The target is a DUF2835 family protein from Gammaproteobacteria.

Target sequence: MPSIDVIIELSAAQCRAHYAGSVDHVYARSVDGRRVLLPAQALRRVVTRDGVHGVYRLSYDATGRFESLQRLSDSVR

Starting minibinder sequence: QDSNYKVYIIERSAAEVLKILRKKGLKSYKDGDFTYYLIDGKLYLKDGNSLFEILDPEAEKDPDKPKPVFARRVN

Co-folded model of the target and the binder:
């Protein structure tokens, strides 16, 4: 299954405004320097009280449909 | 709903696409299977029958600090 690793940095306030404002996609940078529009509903799988912060593995099928979003473990000091 | 679950992988940022459209005086820019449109200062992405407005396409101005840009379906 194809995948791409993306960097997402959304505050809790941005997440709340995003869902209230009826947006459909979020524009994120990939680790390899590309840009990705991923479904906003994918963020519901990974959102916390602190928003969405980190590097995530985005998996999609051969037609480009979203399958999963998984936070990669990062220790940031 | 199917287009709302689609992932789009793009070589250029929304800010870069907007710069290209403005510099070349173009109203549209094709990137693979989808097309960007610049209409009344707003940037849109069309993929088949789905049209999305890219909200605040210049928000990502710092290449070292990723910033989210949102898109919403308008049709």
């Amino acid at each position: 299954m194809p995948s791409i690793d993306v960097i997402i940095e959304l505050s809790a306030a941005q997440c709340r405004a995003h869902y209230a404002g009826s947006v459909d996609h979020v524009y994120a940078r990939s680790v390899d320097g590309r840009r990705v529009l991923l479904p906003a509903q994918a963020l519901r799988r990974v959102v916390t009280r602190d928003g969405v912060h980190g590097v995530y593995r985005l998996s999609y099928d051969a037609t480009g449909r979203f399958e999963s979003l998984q936070r990669l473990s990062d220790s940031v000091r | 709903q199917d287009s709302n679950y689609k992932v789009y992988i793009i070589e250029r940022s929304a800010a870069e696409v907007l710069k290209i459209l403005r510099k070349k005086g173009l109203k549209s820019y094709k990137d693979g299977d989808f097309t960007y449109y610049l209409i009344d200062g707003k940037l849109y992405l069309k993929d088949g029958n789905s049209l999305f407005e890219i909200l605040d396409p210049e928000a990502e101005k710092d290449p070292d600090k990723p910033k989210p840009v949102f898109a919403r379906r308008v049709n």

All structures and binding outcomes described here are computed predictions rather than measurements.

What does Y5S+V7D do to the binder, whose Y5 touches target Q41 and F66 while V7 rests against target L58, Y60 and F66? Predicted binding is greatly reduced, and no reliable pose emerges. A charge in that hydrophobic patch is probably costly, though Y5S may contribute.

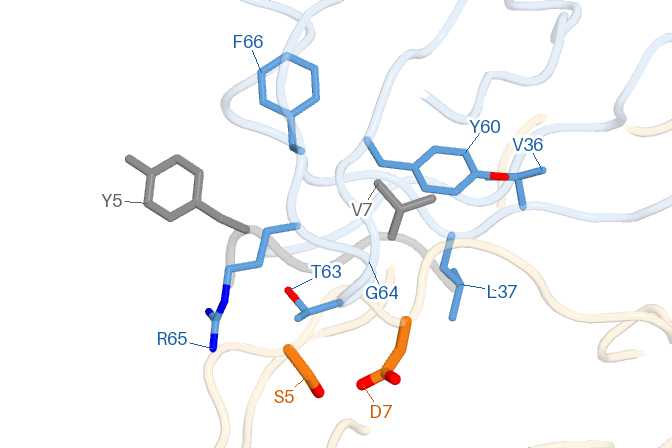
Y5S+V7D laid onto the parent's pose near target Y60, G64 and F66, with old side chains gray, new ones orange and target residues blue. These views use one predicted model apiece and draw its polar contacts as dashes; a bond that most other predictions lack is treated as absent in the text.

How does V7E+S13L fare, replacing the same valine along with the binder loop serine that touches target R35? It brings a large predicted loss. The mutant cannot be placed with confidence, but glutamate plausibly suits the nonpolar patch no better than aspartate.

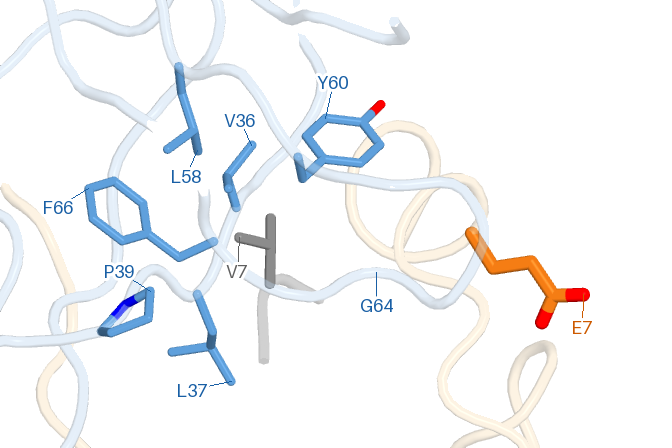
V7E laid onto the parent's pose near target L58, Y60 and F66.

Binder strand residue A71 pairs its backbone with target D24 and H25, so what follows from A71D? This replacement alone is computed to be strongly unfavorable. There is no dependable pose to inspect, but aspartate may crowd the pairing or repel target D24.

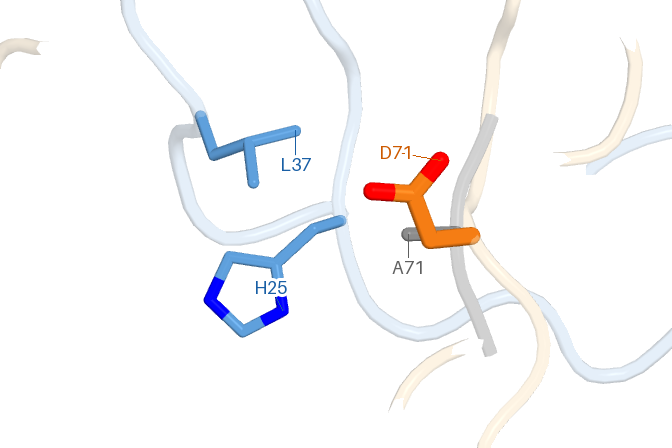
A71D laid onto the parent's pose near target H25 and L37.

What about F52M+E60K, where binder F52 touches target H25 and binder E60 forms salt bridges with target R29 and R35? Predicted binding is reduced. M52 still meets H25, but K60 finds no lasting partner. Reversing the charge beside the arginines is the likelier cause.

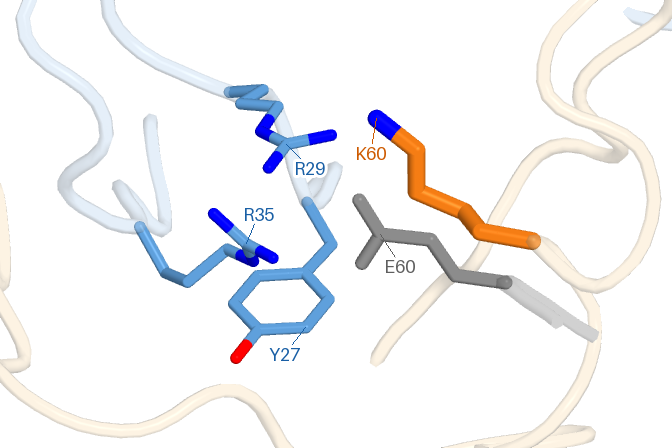
E60K beside target Y27, R29 and R35.

What happens with Y5S+I9Y, given that Y5 hydrogen-bonds to target Q41 and I9, in the binder's first strand, lies against target I4, R34 and Y60? The result is a predicted loss. S5 gives up Q41, while Y9 trades R34 for target V36 and hydrogen-bonds to Y60, which binder V7 no longer touches. The larger ring may disturb neighboring packing.

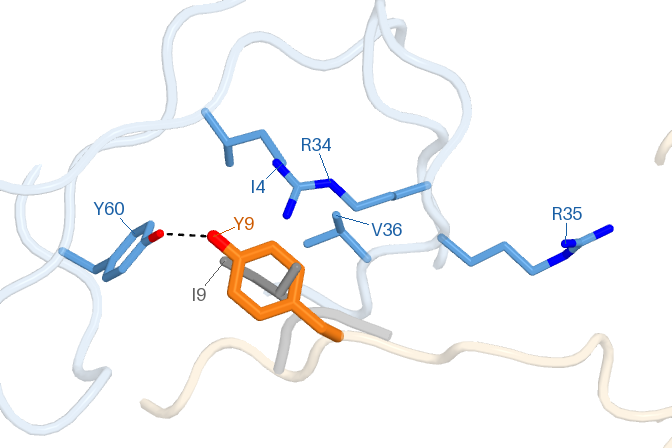
I9Y among target I4, R34, V36 and Y60.

Binder K6 hydrogen-bonds through its backbone to target H25, and binder I10 lies against target R35 and L37, so how does K6D+I10F compare? The pair is computed to be unfavorable. Both positions keep their contacts and F10 also reaches target Y27, so the contacts do not explain the result.

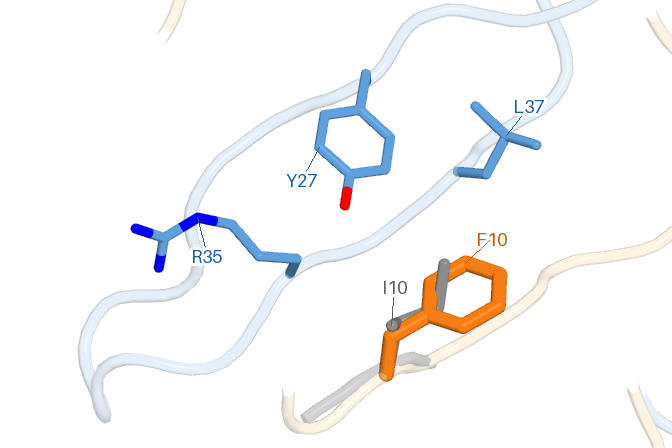
I10F beside target Y27, R35 and L37.

What comes of V7H+S13Y, which alters the valine on target L58, Y60 and F66 and the serine on target R35? Predicted binding is reduced. Y13 adds target Y27, but H7 leaves the hydrophobic patch and touches only target G64. Like the acids, histidine is probably too polar for this site.

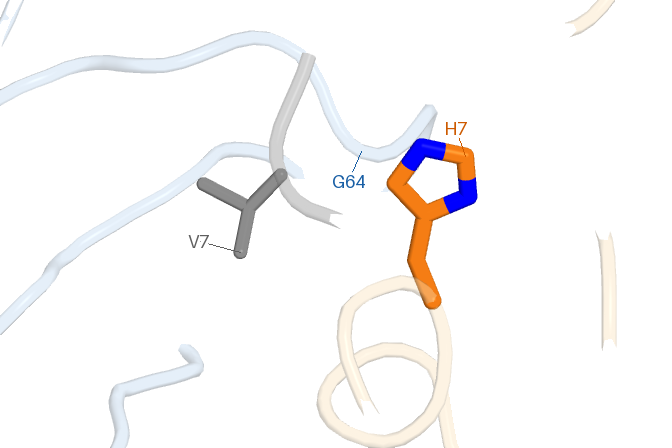
V7H near target G64, with the parent laid onto the mutant's pose.

How does S13L+P68L turn out, changing binder loop residues that touch target R35 and L10, respectively? It gives a predicted loss. Both contacts persist and L68 adds target A28, but the backbones of binder R12 and A14 lose their hydrogen bonds to target Y27. The loop around position 13 may have shifted.

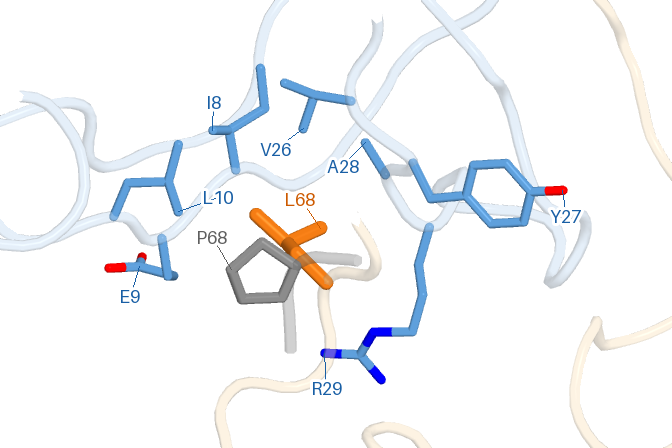
P68L near target L10, Y27 and A28.

What is the effect of Y5F, which removes the hydroxyl from the binder tyrosine that hydrogen-bonds to target Q41? Predicted binding is essentially unchanged, and the parent is retained. F5 loses that bond but still lies against Q41 and pairs its backbone with target F66, suggesting that the hydroxyl is dispensable.

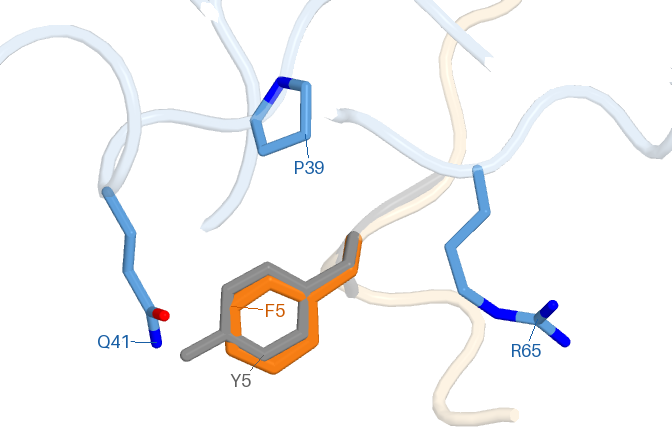
Y5F near target P39, Q41 and R65.

Binder S13 touches target R35, and binder R72 only grazes target S22, V23 and D24, so what does S13M+R72V do? It is computed to be unfavorable. M13 keeps R35 and V72 settles against V23, leaving no clear explanation in the contacts.

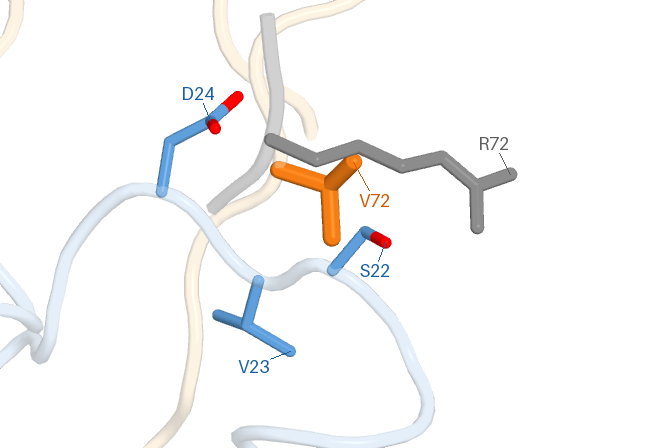
R72V beside target S22, V23 and D24.

What about I9V+K67R, where binder I9 meets target I4, R34 and Y60 and binder K67 just brushes target Y27? Predicted binding is improved, and this mutant becomes the parent. V9 keeps I4 and R34 but not Y60, and R67 has no stable contact. Elsewhere, binder I54 gains target Y27 and binder P68 gains target Q14, while some other contacts lapse. A small repositioning may be responsible, but neither replacement can be credited alone.

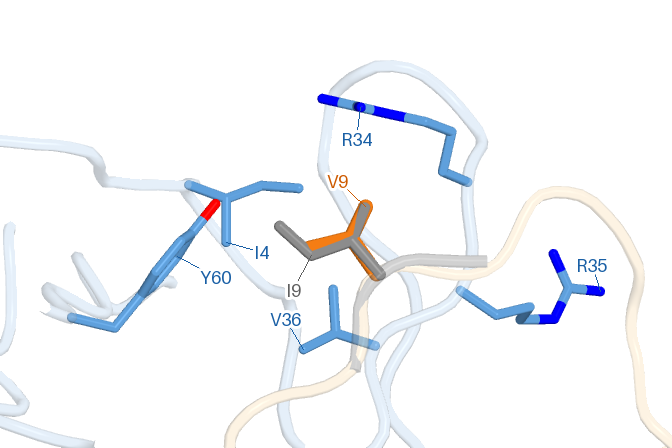
I9V among target I4, R34 and Y60.

Binder I10 now touches target Y27 and R35, pairing backbones with the latter, so how does I10V fare? It yields a predicted gain and is carried forward. V10 lets go of Y27 but keeps both packing and pairing with R35. A smaller side chain that still favors a strand may let the backbones fit more comfortably.

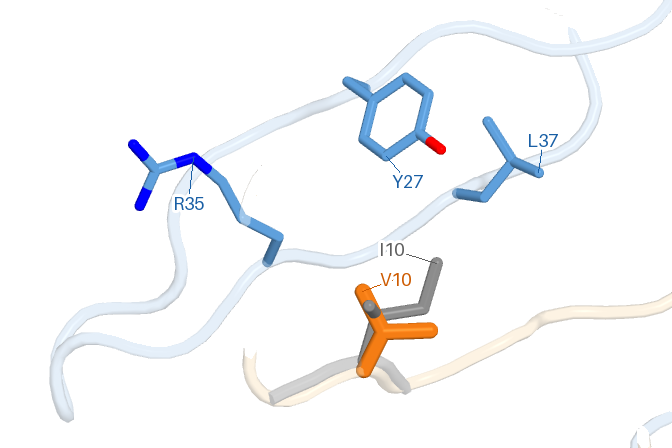
I10V beside target Y27, R35 and L37.

What follows from Y8F+V9Y, with binder Y8 lying on target H25 and L37 and binder V9 on target I4 and R34? Predicted binding is sharply reduced, with no trustworthy pose. Tyrosine at position 9 again accompanies a loss, which suggests crowding, although Y8F is not tested separately.

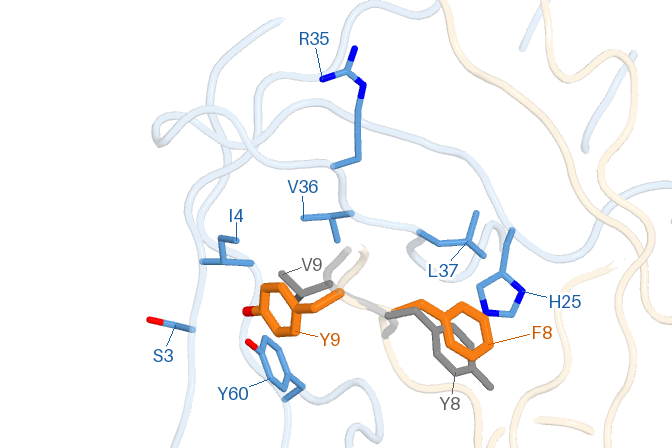
Y8F+V9Y laid onto the parent's pose near target I4, H25, L37 and Y60.

How does K6D+E11P compare, when binder K6 now contacts target H25, T63, G64 and R65 and binder E11 touches target R34? The mutant is computed to be unfavorable. D6 retains only the backbone bond to H25, and P11 leaves R34 and merely skims target G33. Either set of lost contacts could matter.

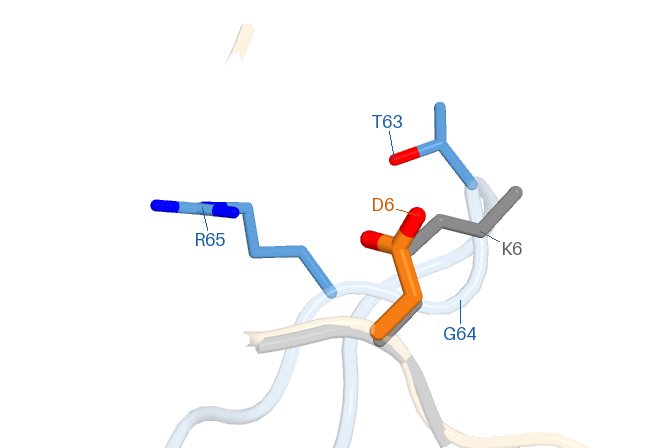
K6D near target T63, G64 and R65.

What does Y8L+V9I do, replacing the tyrosine on target H25 and L37 and the valine on target I4 and R34? It produces a predicted gain and becomes the parent. L8 drops H25 but keeps its packing and backbone pairing with L37, while the restored I9 regains target Y60. These aliphatic side chains may fit the nonpolar surface better together, though their separate shares are unknown.

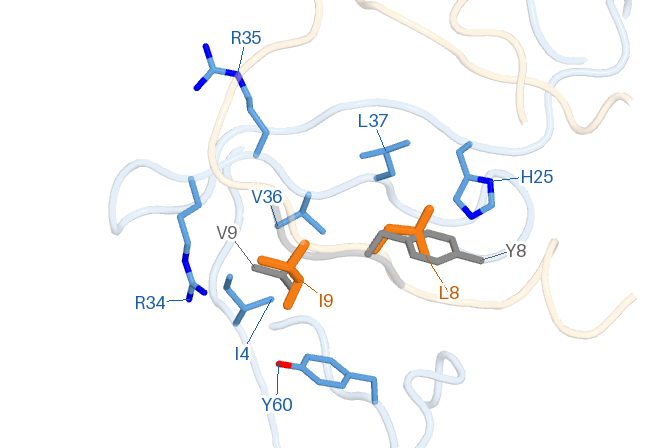
Y8L+V9I among target I4, H25, R34, L37 and Y60.

Binder V69 pairs with and rests on target Y27, and the backbone of binder R73 bonds to target D24, so what comes of V69F+R73K? The predicted loss is large. Both backbone bonds survive and F69 adds target L10 and V26, but binder A14 and I54 lose Y27. The bulky ring may push that part of the binder out of position.

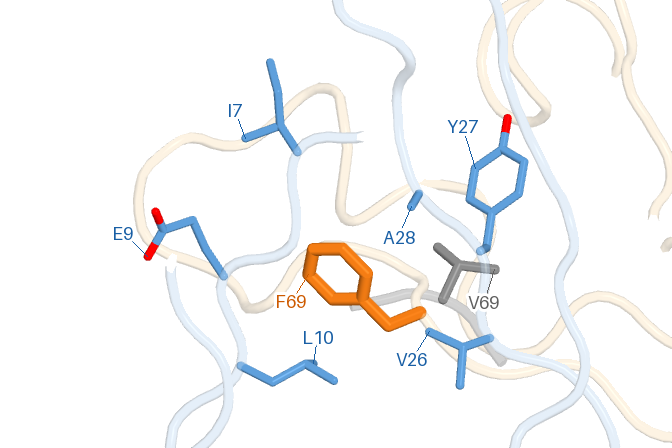
V69F near target L10, V26 and Y27.

What is the effect of L8Q on the binder strand residue that lies against target L37? It is computed to be highly unfavorable. Q8 keeps the backbone pairing but loses the packing, and binder I9 loses target Y60. This single replacement suggests that position 8 needs a side chain able to make hydrophobic contact.

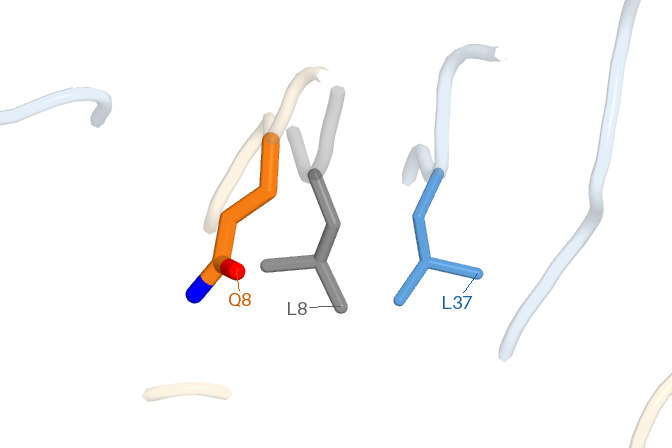
L8Q beside target L37.

How does N4S+V69M fare, given that binder N4 has no persistent contact in this parent and binder V69 rests on target Y27? Predicted binding is reduced. S4 only grazes target D24, H25 and P39, while M69 keeps its backbone bond but, like binder A14, stops packing against Y27. As with phenylalanine, a side chain larger than valine may fit poorly here.

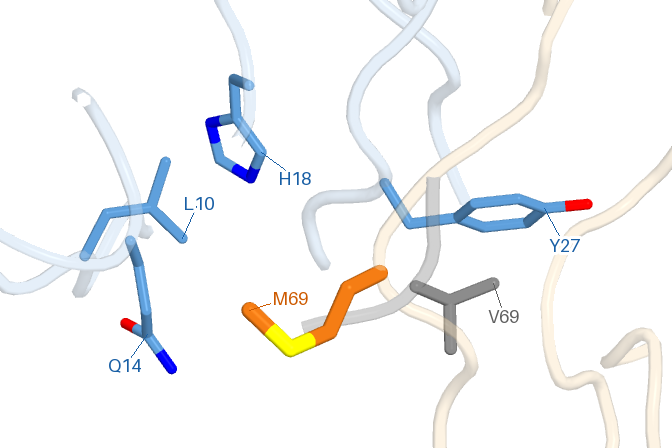
V69M near target L10, Q14, H18 and Y27.

The best design overall carries Y8L+I10V+K67R, with position 9 back at isoleucine. Its predicted binding is greatly improved over the start, and its interface is modelled with confidence.

Final sequence: QDSNYKVLIVERSAAEVLKILRKKGLKSYKDGDFTYYLIDGKLYLKDGNSLFEILDPEAEKDPDKPRPVFARRVN

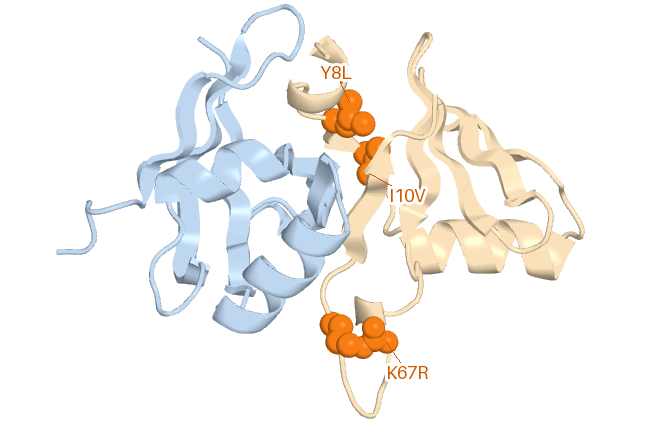
The final complex, with the target pale blue, the binder pale orange and side chains that differ from the start as orange spheres.

The predictions favor a binder that pairs backbones with this target along two stretches. In the first, binder positions 5 to 10, they favor an aromatic ring at 5 against target Q41, valine at 7 on target L58, Y60 and F66, leucine at 8 on target L37, isoleucine or valine at 9 by target I4 and R34, and valine at 10 on target R35. In the second, positions 69 to 73, they favor valine at 69 on target Y27 and a small, uncharged alanine at 71 beside target D24 and H25. Binder F70 covers target H18, V23 and V26, but is never varied. An acidic residue at binder position 60 appears to suit target R35.

The clearest predicted penalties to avoid are glutamine at binder position 8 and aspartate at 71. Evidence from paired replacements also argues against charged or polar residues at 7, aspartate at 6, tyrosine at 9, lysine at 60, and larger side chains at 13 or 69. Compact nonpolar residues that preserve the backbone pairing are generally predicted to do better than bulky ones that reach for more contacts.